The starting design was a minibinder of 84 residues, set against a winged helix-turn-helix transcriptional regulator from Bacillota. Every structure and binding effect we will discuss was computed, and could be mistaken.

The target: MDPYLASLNEMFTTTYRSVLKVEEVMLRYLSNNSLTISEMHMLESIGKLGGDGTITDIAQDLEITPPSVTMAVKRLEKKGYITKDRSSVDGRRVRVRLTEAGRRAETAHRYFHRQMVRAVAGILEPAEREALLSALGRINEFMRQKVEEYDGARRENA

The starting binder: MSEEESKQKKYQAFFSMMEELEVYFDNGGDEEKAEKLKKKMKKIVKLLPKEDRAEVLEIIDEMDEDNVEEKGSELFKVMLKIAQ

The predicted pose of the binder on its target:
Amino acid sequence: MDPYLASLNEMFTTTYRSVLKVEEVMLRYLSNNSLTISEMHMLESIGKLGGDGTITDIAQDLEITPPSVTMAVKRLEKKGYITKDRSSVDGRRVRVRLTEAGRRAETAHRYFHRQMVRAVAGILEPAEREALLSALGRINEFMRQKVEEYDGARRENA
Amino acid sequence: MSEEESKQKKYQAFFSMMEELEVYFDNGGDEEKAEKLKKKMKKIVKLLPKEDRAEVLEIIDEMDEDNVEEKGSELFKVMLKIAQ
């Protein structure tokens, strides 16, 4: 194997594990581990949609299935982080919004990430910061396309 | 509510107010609202050991639109260390 490719593979693996570990520490401080990483991302999406988001809107924002959103919304409602708004005028649409607890958790999570990003930027040289953003942007687009490709191949072979 | 859950809610509220404070400074600084947030944050300081209160209060008092990023990082480190 090309030594560069071997090093890149190791760096992907260790970086991914490190990010997950940081997220676990944050969730311990912010929710006493009552929220998973995916549930916190759900709260961010709900807050971003401003209380007007439906299950479908959230599913599109997070790029996951509506049944997955429905299950997570049910758990978050039981935990007291969100409420459902069932309009009597159009009773077929359910909008999801943050409770005060949900808003507080989501806002504190943004602050934690702000501090993490500041710390990471602080250990990098200016040229490294620019190069990192460029590389991550291309990698993220590549990975998004691979997910679509693998999902297409999986459905075709199913 | 357990003592641990109550303390955790206070830390969550504190960090939430820090994010709001930085957003206010980023948007040109609503000084009156920023001072109200600082007052609320100081009330949460009761969660801290007596020996750490002075340091936290000083950081909050020194915060302004020119240093909020630096002071926010400093305060975050102190609060995490205390919470451990």

The binder rested on the target through its first and fourth helices. From helix 1, Q8 touched target N32, F15 met target A108, and E19 met target T107. Binder M18 and E22 leaned on target Y111, with E22 also forming a salt bridge to target R114. From helix 4, E69 paired with target R118, while G72 and S73 hydrogen-bonded to target Y111 and Q115, respectively. Binder F76 lay against target F112 and Q115, and binder L80 against target Y29.

## Two phenylalanines

We began with F to M at position 15 and F to L at position 76, the residues on target A108 and F112. What followed for predicted binding was no net effect, so the starting design remained the current lead. The binder shifted, with M15 grazing target T107 and L76 meeting target A108, Y111 and F112. Those contacts may have offset the lost rings.

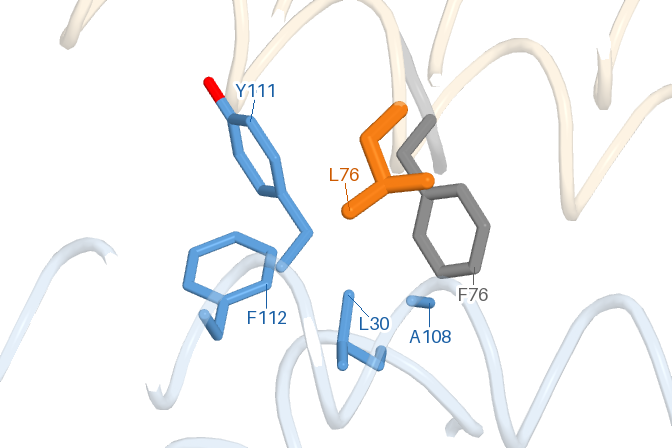
F to L at position 76 near target L30, A108, Y111 and F112, with the old side chain gray, the new one orange and target residues blue. Throughout, dashed lines are the polar contacts of just the one model drawn; only those that persist from model to model count as bonds in the text.

## A charge at position 12

Next came Q to E at position 12, where the glutamine had no lasting target contact. This variant was predicted to associate far more readily and became the current lead. The glutamate had no lasting contact either, though binder F15 gained target L30 and binder E69 stopped packing against target R118. Attraction to nearby target R104 was plausible, but these contacts did not explain the gain.

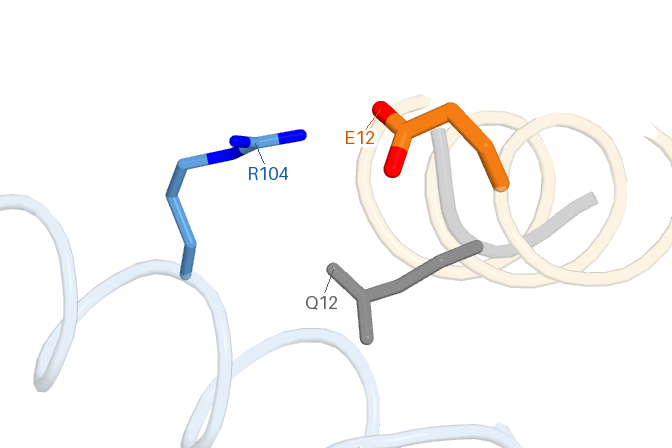
Q to E at position 12, with target R104.

## A charge at position 15

The edit was F to E at position 15, whose ring lay against target L30, R104, A105 and A108. Bearing it, the binder was predicted to bind far less strongly, and it was dropped. The pose changed, with E15 reaching target R103 and T107. A salt bridge to that arginine apparently could not replace a covered hydrophobic patch.

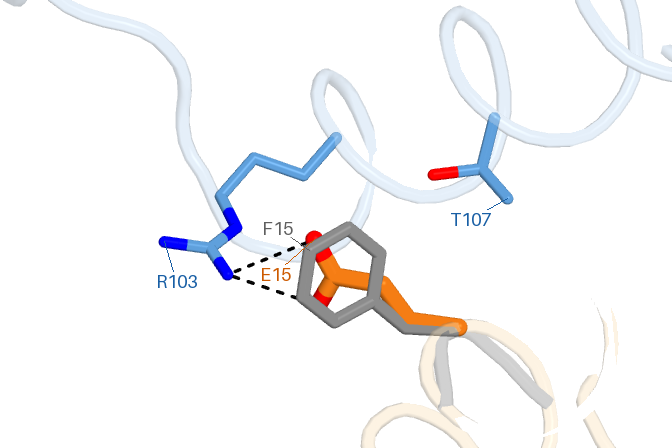
F to E at position 15, with target R103 and T107.

## Leucine and methionine

The binder was changed by F to L at position 15, on that same patch, and L to M at position 21, on target Y111. The predicted result was enhanced binding, and this became the current lead. Binder L15 kept target L30 and R104, and M21 kept target Y111. A better hydrophobic fit was possible, but neither edit could be credited alone.

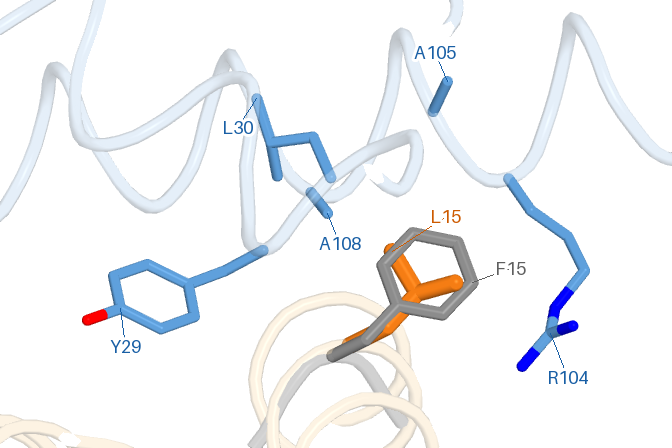
F to L at position 15, with target Y29, L30, R104, A105 and A108.

## Positions 12, 18, 22 and 76

This variant combined E to L at position 12, M to Y at 18, E to T at 22 and F to I at 76. In the current lead, binder E12 paired with target R104, and E22 with target R110 and R114. Binder M18 and F76 both touched target M26 and Y111, among others.

It was predicted to associate far less readily and was set aside. No reliable pose emerged. Removing salt bridges while reshaping the hydrophobic center may have been too much.

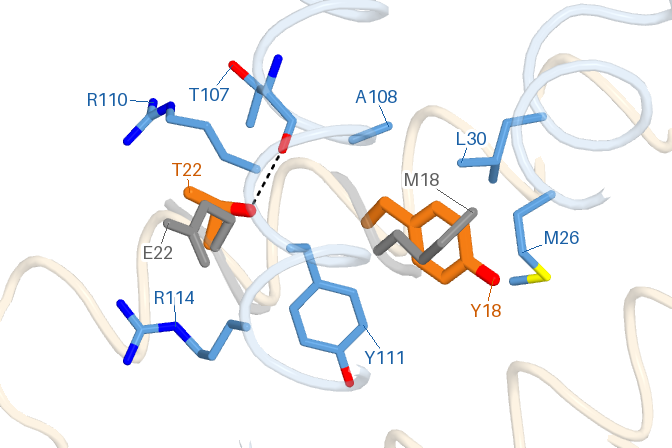
M to Y at position 18 and E to T at 22, with target residues including L30, R110, Y111 and R114.

## Proline at position 19

Here we had E to P at position 19. The glutamate paired with target R103 and R104 and touched T107, though it sat near the like-charged target E100. With proline, the binder was expected to bind far less strongly, and the current lead stayed. The complex could not be placed with confidence. Proline lacks a backbone NH and probably disturbed helix 1.

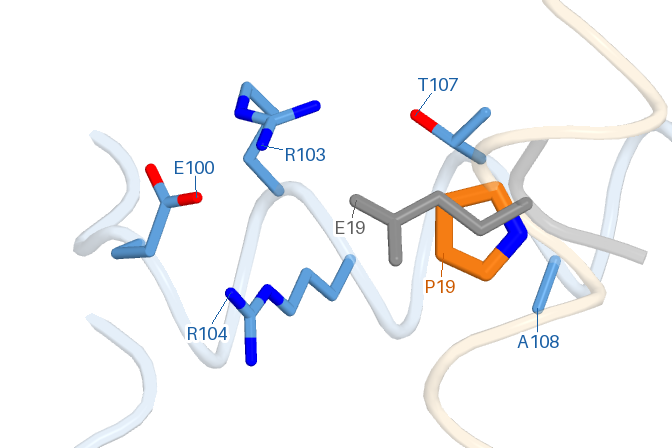
E to P at position 19, with target E100, R103, R104, T107 and A108.

## Four polar positions

The edits were E to Q at position 12, D to N at 26, E to Y at 69 and S to H at 73. The three acids paired with target R104, R110 and R118, respectively, and the serine hydrogen-bonded to target Q115 and R118.

Predicted binding was severely impaired, and the variant was discarded. Its placement was uncertain. Losing acids opposite an arginine-rich surface seemed a likely cause, though the histidine could have contributed.

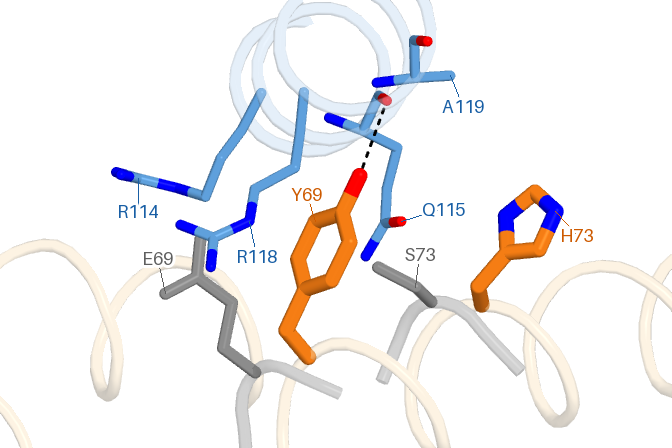
E to Y at position 69 and S to H at 73, with target R114, Q115, R118 and A119.

## Arginine at position 11

Y to R at position 11 replaced a ring lying against target R28 and Y29. The variant was predicted to associate about as readily as the current lead, which stayed. The arginine kept both contacts and hydrogen-bonded to target N32, while binder M18 lost target L30. That loss and repulsion from target R28 may have cancelled the new bond.

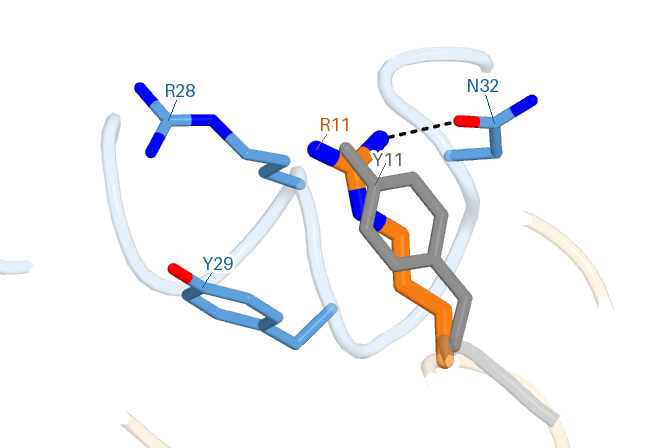
Y to R at position 11, with target R28, Y29 and N32.

## Glycine at position 19

We returned to the glutamate facing target R103 and R104, with E to G at position 19. Bearing glycine, the binder was predicted to bind far less strongly, and the edit was not kept. Binder G19 only brushed target T107 and A108, and Y11 lost target R28. Glycine probably left a gap and loosened the helix.

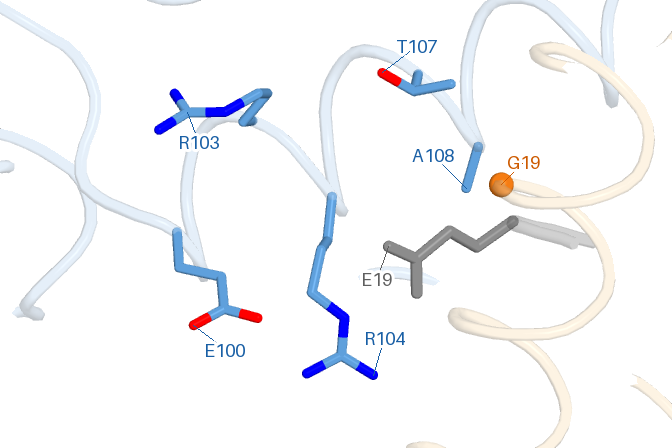
E to G at position 19, with target E100, R103, R104, T107 and A108.

## Positions 8 and 19

The binder was changed by Q to L at position 8, which grazed target N32, and E to D at 19, opposite target R103 and R104. What followed was a large predicted impairment, leaving the current lead in place. No dependable pose was found. Aspartate kept the charge but is shorter and less suited to helices, a possible cause that could not be separated from the leucine.

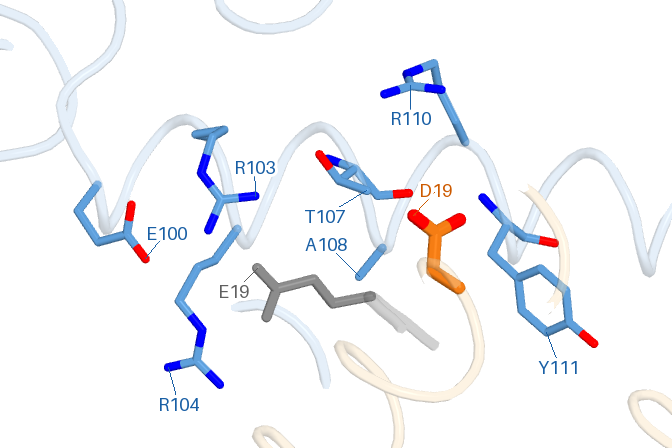
E to D at position 19, with target residues including R103, R104 and T107.

## Positions 19, 22, 23 and 80

This variant carried E to V at position 19, E to Q at 22, V to E at 23 and L to I at 80. The outgoing glutamates paired with target R103, R104, R110 and R114. Binder V23 brushed target T107, and L80 rested on target Y29.

It was predicted to associate more readily and became the current lead. Binder V19 packed against target R104 and A108, while E23 took over the salt bridge to target R103. Binder Q22 hydrogen-bonded to the backbone of target Y111, and I80 kept target Y29. Binder E69 gained a salt bridge to target R114, although S73 stopped packing against target R118. The edits may have worked together, adding hydrophobic contact while other acids took up the arginines.

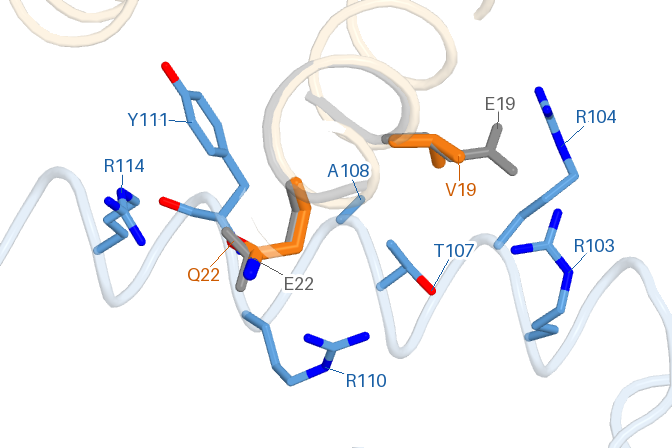
E to Q at position 22 and E to V at 19, with target residues including R103, R104, A108 and Y111.

## Positions 14, 21, 22 and 76

Next were F to L at position 14, M to V at 21, Q to L at 22 and F to Q at 76. Binder F14 touched target Y29, and the other three all touched target Y111. So edited, the binder was expected to bind far less strongly and was dropped. It had no trustworthy pose, perhaps because so much changed around target Y111.

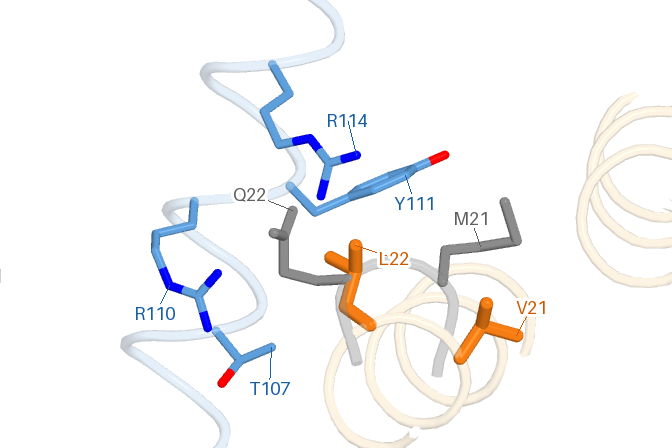
Q to L at position 22 and M to V at 21, with target T107, R110, Y111 and R114.

## Valine at position 80

I to V at position 80 shortened a side chain resting on target Y29. There was no net effect on predicted binding, and isoleucine stayed. The valine only skimmed that tyrosine, and binder L15 lost target R104, suggesting some slack in both contacts.

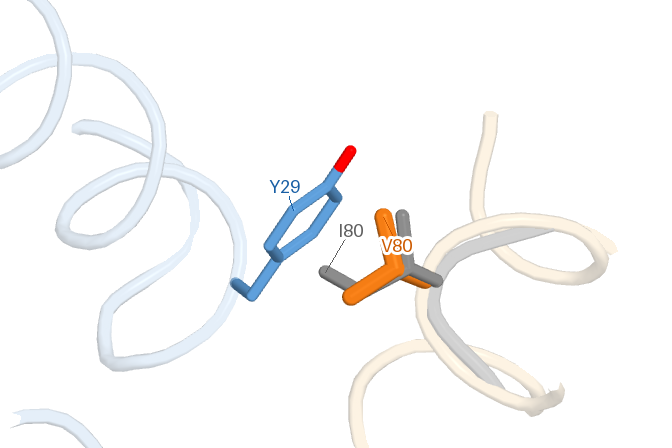
I to V at position 80, with target Y29.

## Glutamine at position 73

S to Q at position 73 replaced the serine hydrogen-bonded to target Q115 and R118. The variant was predicted to associate about as readily, so serine was retained. The glutamine made only glancing contact with target Y111, Q115 and R118, so those hydrogen bonds seemed dispensable.

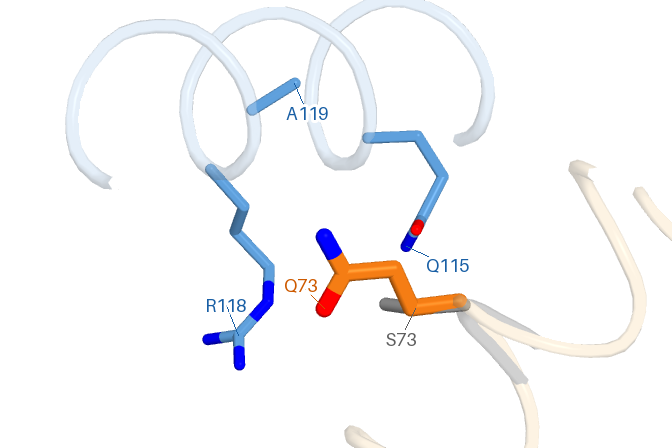
S to Q at position 73, with target Q115, R118 and A119.

## Two tyrosines

The edits were M to Y at position 21 and Q to Y at 22. Both old residues touched target Y111, and the glutamine also met target T107 and R110. Bearing both rings, the binder was predicted to bind far less strongly, and the current lead stood. No convincing pose appeared, possibly reflecting crowding or the loss of glutamine's hydrogen bond.

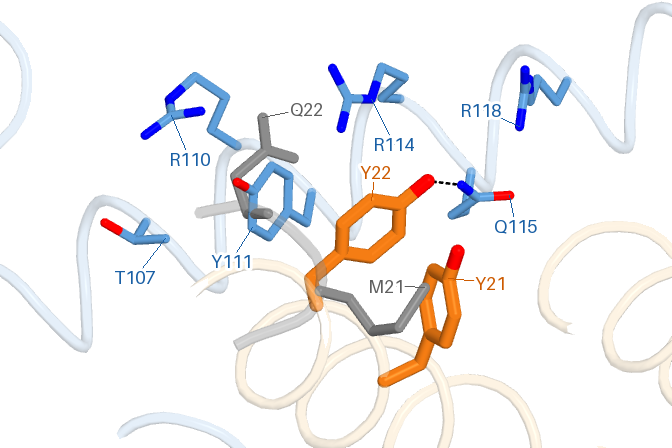
Q to Y at position 22 and M to Y at 21, with target residues including T107, R110 and Y111.

## Positions 14 and 49

The binder was changed by F to L at position 14, against target Y29, and P to Q at 49, a loop position without lasting target contact. Predicted binding was essentially unchanged, and neither edit was kept. Binder L14 still met target Y29 and Q49 made no lasting contact, so position 14 apparently did not require a ring.

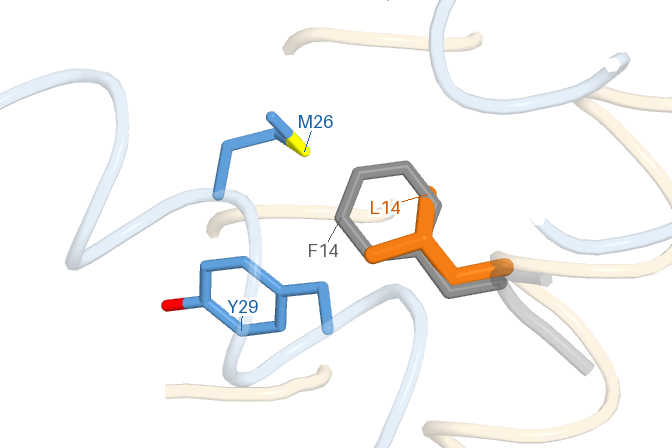
F to L at position 14, with target M26 and Y29.

## Positions 22 and 69

Here the edits were Q to M at position 22, bonded to the backbone of target Y111, and E to N at 69, paired with target R114 and R118. This variant was predicted to associate far less readily and was set aside. Binder M22 kept the packing but lacked the hydrogen bond. Binder N69 hydrogen-bonded to target R114 and touched R118 without salt bridges, and binder Y11 lost target R28. Either weakened polar anchor could have been responsible.

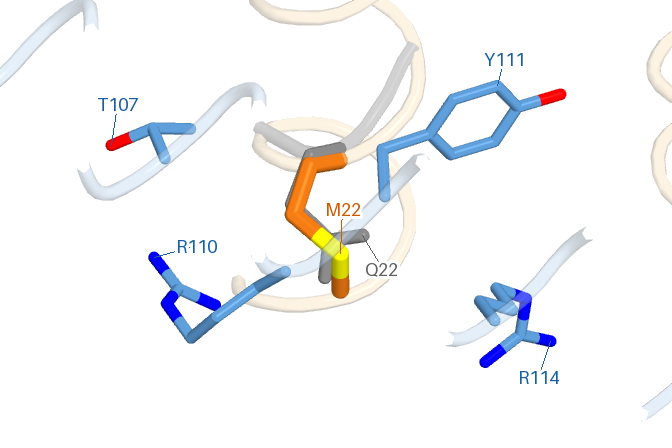
Q to M at position 22, with target T107, R110, Y111 and R114.

## What the predictions favored

The best design overall came from the edits at positions 19, 22, 23 and 80, on top of the earlier E12, L15 and M21. It had a confidently modelled interface and was predicted to bind far better than the start.

Its sequence: MSEEESKQKKYEAFLSMMVEMQEYFDNGGDEEKAEKLKKKMKKIVKLLPKEDRAEVLEIIDEMDEDNVEEKGSELFKVMIKIAQ

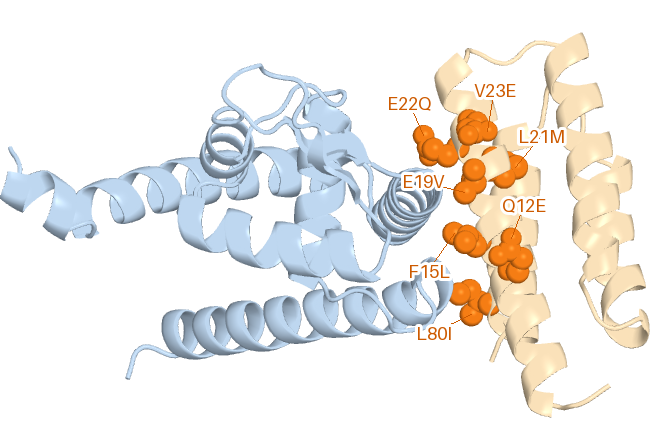
The final complex, with the target pale blue, the binder pale orange and side chains that differ from the start as orange spheres.

The predictions favored a hydrophobic center edged with acids. Binder L15, M18 and V19 together covered target L30, R104 and A108, while M21, F25 and F76 surrounded target Y111. Binder E12, E23, D26 and E69 met target R104, R103, R110 and the R114–R118 pair, respectively, and E12 was the only single edit to improve predicted binding. Position 22 fared best as glutamine or glutamate, although its replacements always came with other edits.

There was some freedom at binder positions 11, 14, 73 and 80. The predictions argued against an acid at 15, proline or glycine at 19 and, less certainly, paired tyrosines at 21 and 22. They also disfavored combinations that removed acids without supplying new partners for the target's arginines.